Client: The site is mostly a face of β-strands, with small hydrophobic side chains, exposed backbone and scattered charges. How does a binder grip such a surface? The target is 30S ribosomal protein S17 from the Patescibacteria group, possibly just one domain of it, and the binder is a nanobody.

Target: MKTYLATVVANKMPKTVVVERVIKKTHPIYKKVLLREHRLKVHTEEPLNIGDVVEIAQTRPLSKDKHFRVVSKVSLEKKV

Starting nanobody: EVQLVESGGGLVQAGGSLRLSCVASGIITDYTPMAWYRQPPGNERDWVATIYDDHITYADSVKGRFTVSRDNAKNTLYLQMNSLEPEDTATYYCWDRNNGIWGQGTLVTVSS

The two are predicted to dock like this:
């Protein structure tokens, strides 16, 4: 399952957060690496705070605008 | 056991710049999710920026003006703040998400 990192930027909707991905793009003419920001709605079963880093994955469409869901939250895990 | 100490705050005029530092007493790595938050006087704590590995994100209100960086050899997270506005006045906190801890905060006051 392919996962992507994203940061929660809005959390006011039920079971839905808006997240932001940062995508590296190479300009086809100038060959420079550019950073592009992309926001999308993702489904979540757990509450999330603005600023949380999450892993998201594509899923079957849950609504017109929701094709991704939160798989896990990056943070709060302690390793021994 | 991990402690976070913010510094670099102060009084600055609008349009000015400051660099904040957050020094961790424990080891931080690229895979330590860290963030900056700020609390304006009389308001709730607001998210400013998050860093995890090479994934860096900013709140809309600070994009293009603030830059986060990290020096793992010094266990230090930085916040470079440019083009400061009076609305940026707040106590700035760093946050280590793995350990769920906050620093003590450093006050930034931007005068008009």
């Amino acid at each position: 399952m392919k996962t992507y990192l994203a940061t929660v930027v809005a959390n006011k909707m039920p079971k839905t957060v808006v997240v932001e991905r940062v995508i590296k793009k190479t300009h086809p003419i100038y060959k420079k690496v550019l950073l592009r920001e992309h926001r999308l709605k993702v489904h979540t079963e757990e509450p999330l705070n603005i600023g949380d880093v999450v892993e998201i994955a594509q899923t079957r469409p849950l609504s017109k605008d929701k094709h991704f869901r939160v798989v896990s939250k990056v943070s709060l895990e302690k390793k021994v | 056991e991990v402690q976070l100490v913010e510094s670099g705050g102060g009084l600055v005029q609008a349009g000015g710049s400051l660099r904040l530092s957050c020094v961790a007493s424990g080891i931080i790595t690229d895979y330590t999710p860290m963030a900056w938050y700020r609390q304006p006087p009389g308001n709730e704590r607001d998210w400013v920026a998050t860093i995890y590995d090479d994934h860096i994100t900013y709140a809309d209100s600070v994009k293009g003006r603030f830059t986060v960086s990290r020096d793992n050899a010094k266990n230090t997270l930085y916040l470079q703040m440019n083009s400061l506005e009076p609305e940026d006045t707040a106590t700035y906190y760093c946050w280590d998400r793995n350990n769920g801890i906050w620093g003590q905060g450093t006050l930034v006051t931007v005068s008009s």

Consultant: It has to cover greasy patches while finding partners for the polar groups it buries. All structures and outcomes here are computed predictions, not laboratory measurements. Numbering runs sequentially along each chain, without an antibody scheme.

At the start, the binder's framework Trp47 lies against target Thr7, Val9, Ile50 and Gly51. CDR2 covers the target strand around Leu5 and Thr7, CDR1 meets Val74 and Ser75, and CDR3 reaches Asp52. Each step is judged against the best so far, the working design.

Client: Would R97Q, in CDR3, make the binder better?

Consultant: Probably, yes, by the prediction. Arg97 forms a salt bridge with target Asp52 and a hydrogen bond to the Gly51 backbone. Gln97 instead bonds to the backbone of target Val53 and Val74 and rests against Lys73, while binder His55 loses touch with Val53. An amide can both donate and accept hydrogen bonds, which may suit exposed backbone better than arginine's charge. Gln97 enters the working design.

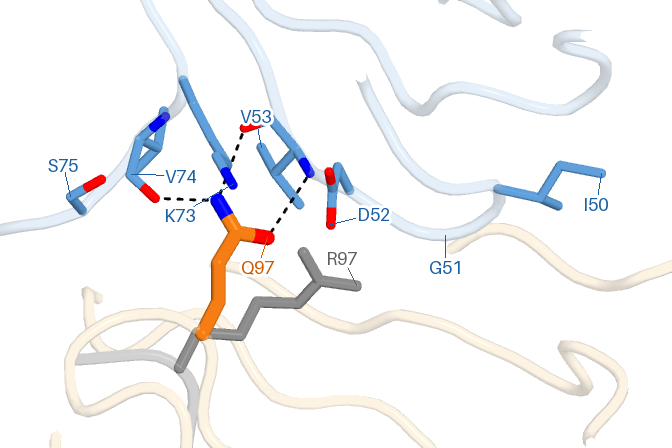
R97Q near target Gly51, Asp52, Val53, Lys73 and Val74, with the old side chain gray, the new one orange and target residues blue. In every panel, a dashed line is a polar contact in that particular model; the discussion ignores those that don't recur across predictions.

Client: Does Y52N, in CDR2, gain or lose affinity?

Consultant: It is predicted to lose a great deal. The Tyr52 ring covers target Leu5, Val53 and Val74, and with asparagine no reliable binding arrangement emerges. A short polar group presumably cannot cover that hydrophobic patch. Tyr52 stays.

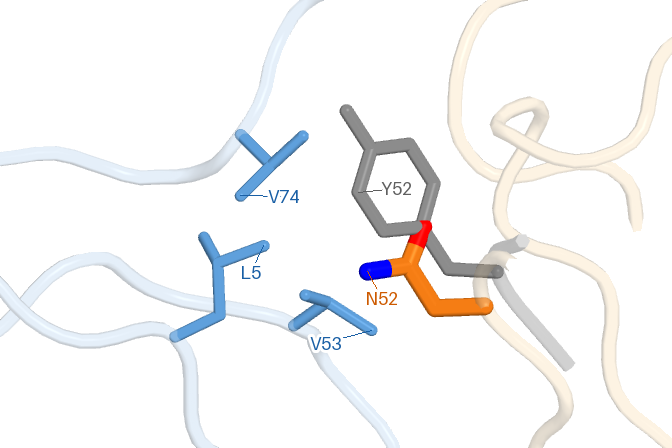
Y52N beside target Leu5, Val53 and Val74.

Client: Up, down or flat: binding after H55Q, also in CDR2?

Consultant: Flat, in the prediction. His55 lies against target Leu5 and Ala6 and hydrogen-bonds to Thr7, whereas Gln55 only grazes Arg21 and Val22. Binder Trp47 and Thr57 also lose contacts with Thr7, and Lys63 loses its salt bridge to target Glu20. The contacts don't explain why this costs so little. With nothing gained, His55 remains.

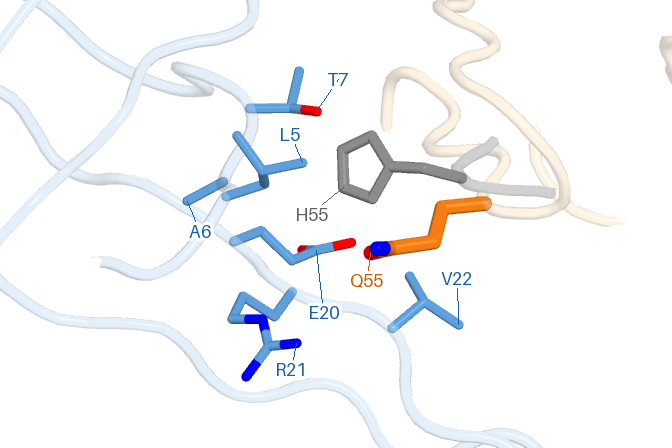
H55Q with target Leu5, Ala6, Thr7, Arg21 and Val22.

Client: What is the binding consequence of Y31F, in CDR1?

Consultant: None is predicted. Tyr31 touches target Glu77, while phenylalanine, lacking the hydroxyl, makes no lasting contact. That peripheral interaction seems to contribute little, and the working design is unchanged.

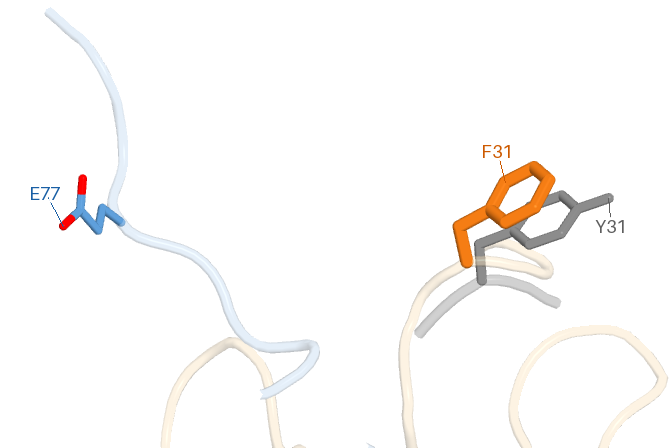
Y31F near target Glu77.

Client: Which binds more tightly, the working design or its T50K variant, in CDR2?

Consultant: The working design, by a wide predicted margin. Thr50 sits against target Thr7 and hydrogen-bonds to the Gly51 backbone. Lysine yields no credible complex, probably because a long, charged side chain cannot fit where the proteins approach so closely.

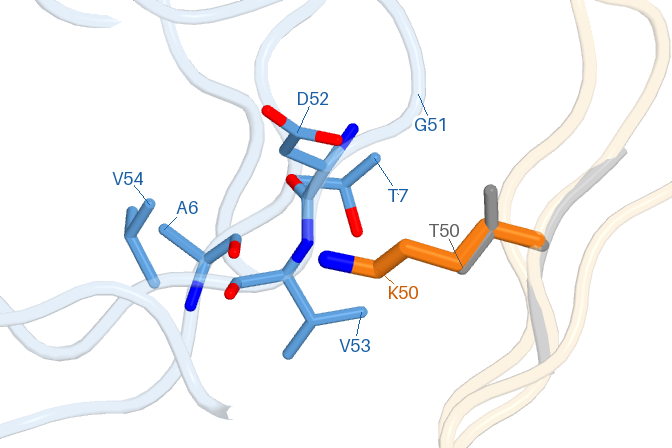
T50K laid onto the earlier design's pose, with target Thr7, Gly51, Asp52 and Val53.

Client: Is T29S, in CDR1, better, worse or the same?

Consultant: About the same, as modelled. Thr29 hydrogen-bonds to target Glu77, and serine keeps no consistent contact despite retaining a hydroxyl. Again, holding Glu77 appears to be optional. The substitution is not kept.

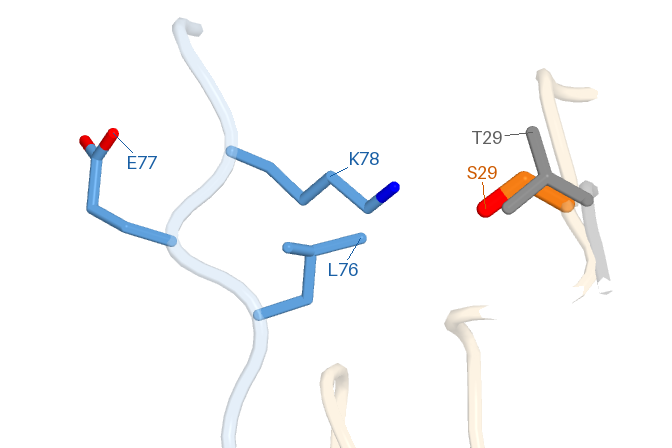
T29S near target Leu76, Glu77 and Lys78.

Client: Would N98S, in CDR3, improve the binder?

Consultant: The prediction says yes. Asn98 and Ser98 both nestle against target Ser75 and Leu76 and hydrogen-bond to the Leu76 backbone, so the contacts don't account for the gain. The smaller residue may simply make that bond with less strain. Ser98 joins Gln97 in the working design.

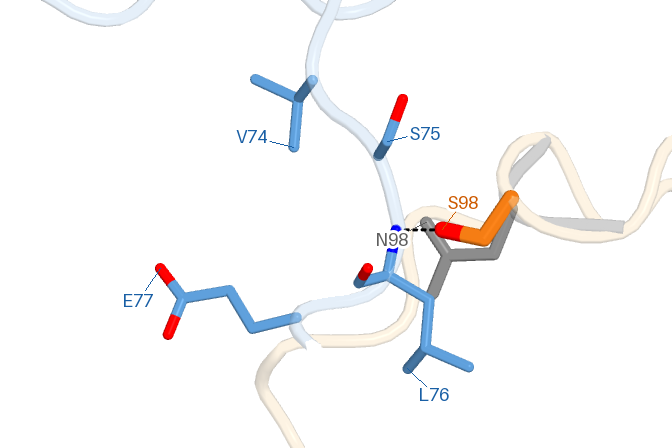
N98S beside target Ser75 and Leu76.

Client: Tell me whether T50S gains or loses affinity.

Consultant: It gains predicted affinity. Serine preserves threonine's hydrogen bond to the target's Gly51 backbone while shedding a methyl group. Neighbours adjust around target Val53, which regains binder His55 and loses Pro33 and Tyr52. I infer that this tight spot prefers a hydroxyl with minimal bulk. Ser50 is carried forward.

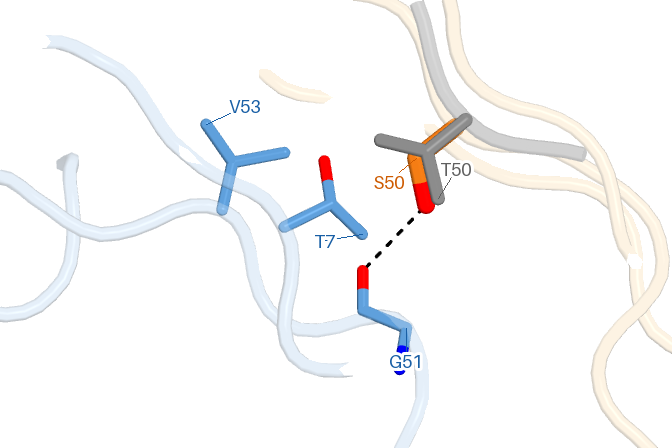
T50S with target Thr7, Gly51 and Val53.

Client: Is binding up, down or flat after H55I?

Consultant: Down, according to the prediction. Isoleucine gives up histidine's contacts with target Leu5, Ala6 and Val53 and its hydrogen bond to Thr7, settling against Val22 and Lys24. Binder Pro33 and Tyr52 return to Val53, Thr57 reaches Glu20, and Gln97 leaves Asp52. Glutamine also abandons the Thr7 strand without penalty, so that loss alone is a poor explanation. Perhaps this position tolerates a polar residue better than a branched hydrophobic one. His55 stays.

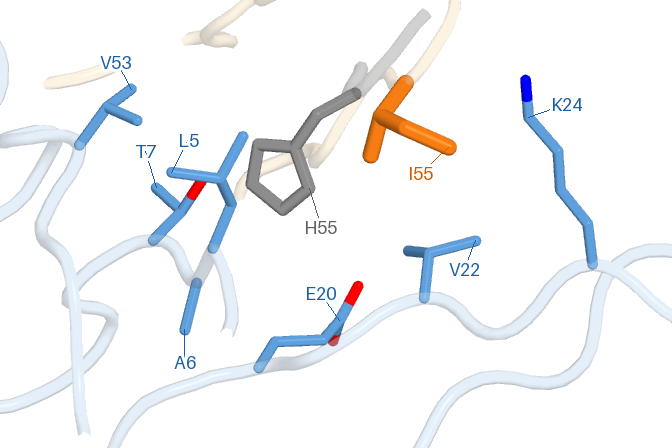
H55I with target Leu5, Ala6, Thr7, Val22, Lys24 and Val53.

Client: Give me a verdict on the effect of P33L, in CDR1.

Consultant: Decline, and the predicted drop is large. Pro33 fits against target Val74 and Ser75, but the leucine variant finds no dependable placement. Proline is compact and restrains its own backbone, and leucine probably disturbs the fit, the loop shape or both. Pro33 is retained.

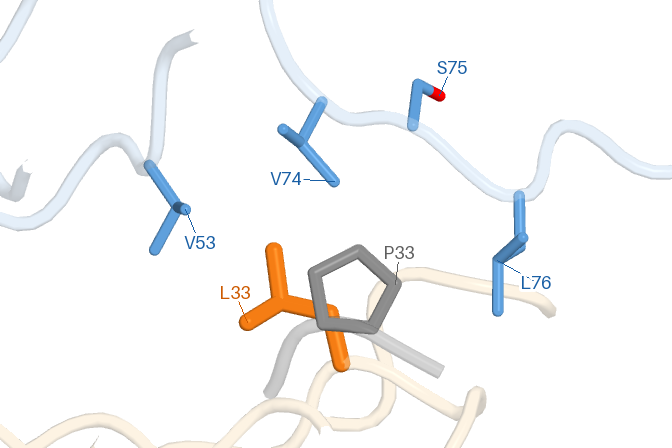
P33L beside target Val53, Val74, Ser75 and Leu76.

Client: Compare T32E, in CDR1, with the working design: which binds more tightly?

Consultant: The working design is expected to. Either residue only brushes target Leu76, so the differences lie elsewhere. Binder Pro33 picks up Val53 and Leu76, and Tyr52 bonds to the Leu5 backbone. However, Tyr52 leaves Val74, His55 leaves Leu5, and binder Asp54 loses its salt bridge with target Lys24. Glutamate may act indirectly, unsettling how CDR2 sits.

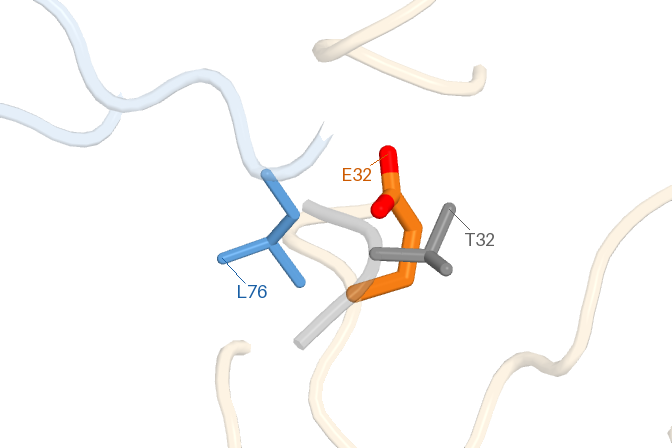
T32E near target Leu76.

Client: Is T57K, in CDR2, better, worse or the same for binding?

Consultant: Worse, in the prediction, so it is set aside. Thr57 touches and hydrogen-bonds to target Thr7. Lysine keeps the touch but trades the bond for salt bridges with Glu20 and Glu37. The contacts alone don't explain the decline, since that bond also vanishes harmlessly with H55Q. Binder Lys63 already pairs with both glutamates, so another positive charge may add little while costing desolvation.

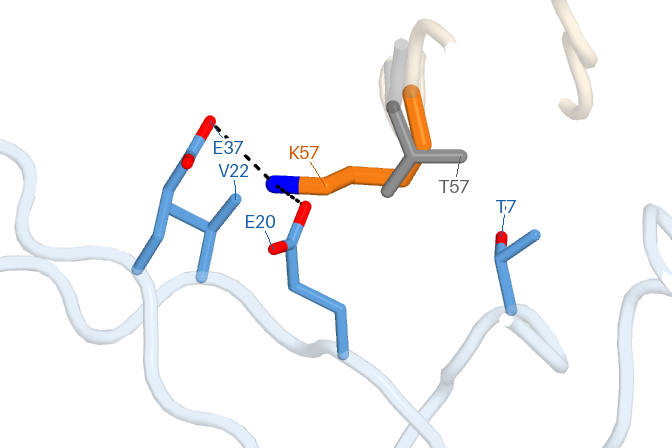
T57K with target Thr7, Glu20, Val22 and Glu37.

Client: Would P33I make the binder better?

Consultant: Probably not; it looks far worse in the model. Isoleucine keeps no stable hold on the target where proline meets Val74 and Ser75, and the nanobody shifts. Binder Tyr52 loses Val74, Asp54 loses Lys24 and His55 loses Leu5. Together with leucine, this suggests that hydrophobicity cannot replace proline's shape. Pro33 stays.

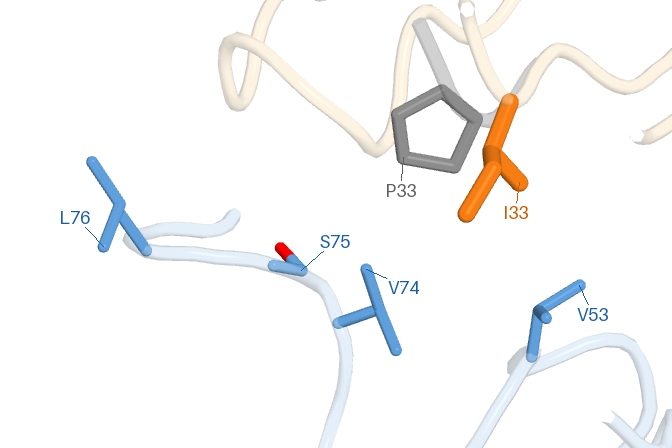
P33I beside target Val53, Val74, Ser75 and Leu76.

Client: Does S50K gain or lose affinity?

Consultant: It loses heavily in predicted affinity and is dropped. Serine's hydrogen bond to the target's Gly51 backbone gives way to a complex with no convincing arrangement. As when lysine replaces threonine here, crowding and buried charge are the likely causes.

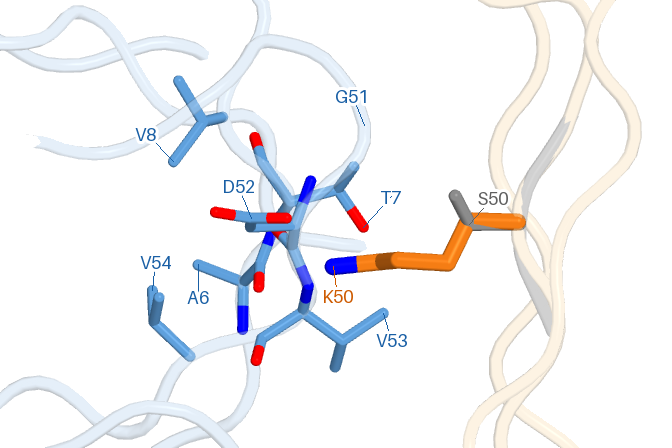
S50K laid onto the earlier design's pose, with target Thr7, Gly51, Asp52 and Val53.

Client: Up, down or flat after S50Y?

Consultant: Sharply down, as computed. Tyrosine has a hydroxyl too, but carries it on a large ring, and no trustworthy pose replaces the one with serine bonded to target Gly51. Since tyrosine is neutral, size alone seems enough to spoil this position. Ser50 remains.

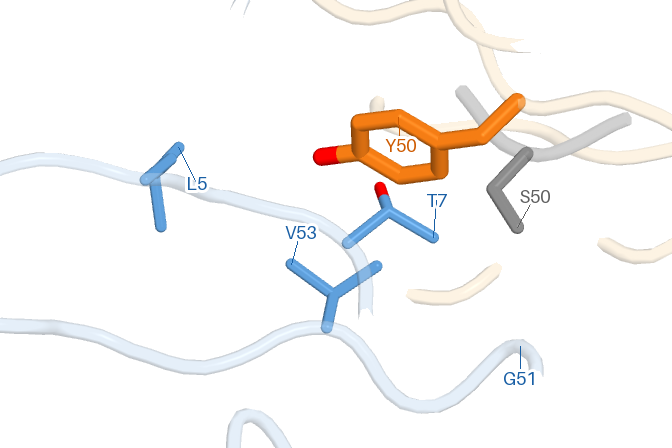
S50Y with target Leu5, Thr7, Gly51 and Val53.

Client: What does Y52E do to binding?

Consultant: Decline, predicted to be severe. Tyr52 now covers target Leu5 and Val74, and the glutamate variant has no well-defined bound position. Like asparagine, it removes the ring, and it would also bring charge to a greasy patch. Tyr52 is kept.

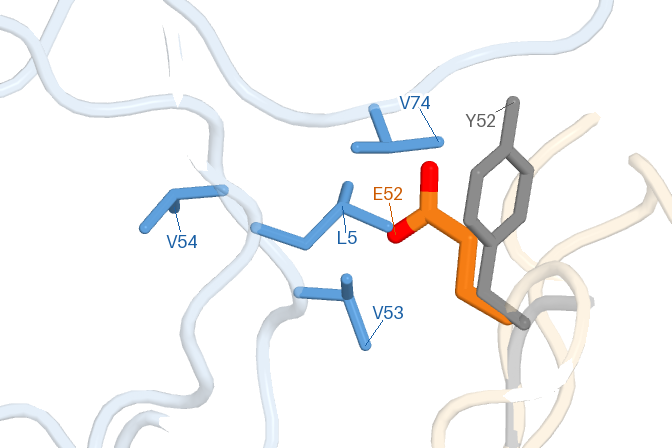
Y52E laid onto the earlier design's pose, with target Leu5, Val53 and Val74.

Client: Which design comes out best overall?

Consultant: The one carrying R97Q, N98S and T50S. It is predicted to bind far better than the start, though confidence in its modelled interface is only moderate.

Final nanobody: EVQLVESGGGLVQAGGSLRLSCVASGIITDYTPMAWYRQPPGNERDWVASIYDDHITYADSVKGRFTVSRDNAKNTLYLQMNSLEPEDTATYYCWDQSNGIWGQGTLVTVSS

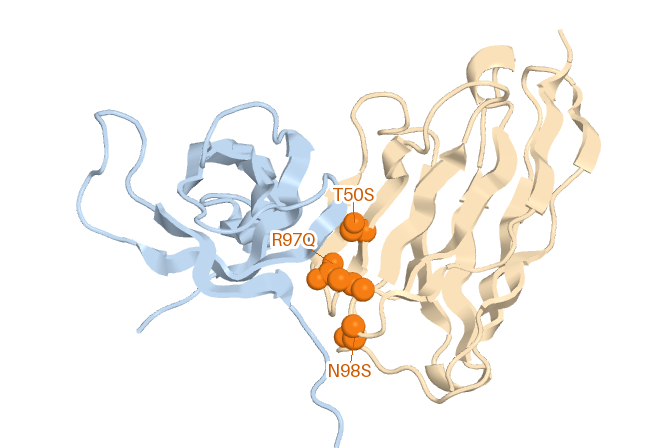
The whole final complex, with the target pale blue, the binder pale orange and the side chains that differ from the start as orange spheres.

Client: So what does this target want from a binder?

Consultant: The predictions favor compact, neutral polar groups against its exposed backbone: binder Ser50 at target Gly51, Gln97 at Val53 and Val74, and Ser98 at Leu76. They also favor Tyr52's ring over target Leu5 and Val74, and Pro33 against Val74 and Ser75.

The binder's framework adds Trp47's packing and Tyr37's bond to the target's Ile50 backbone, while binder Asp54, Asp60 and Lys63 supply salt bridges. No step substitutes these, so their importance is untested. Binder positions 29 and 31 tolerate conservative changes, and 55 accepts histidine or glutamine.

On these predictions, avoid bulk at binder position 50, asparagine or glutamate at 52, larger aliphatic residues at 33, isoleucine at 55, glutamate at 32 and lysine at 57. Close fit to the target's backbone and hydrophobic patch appears to count for more than extra salt bridges.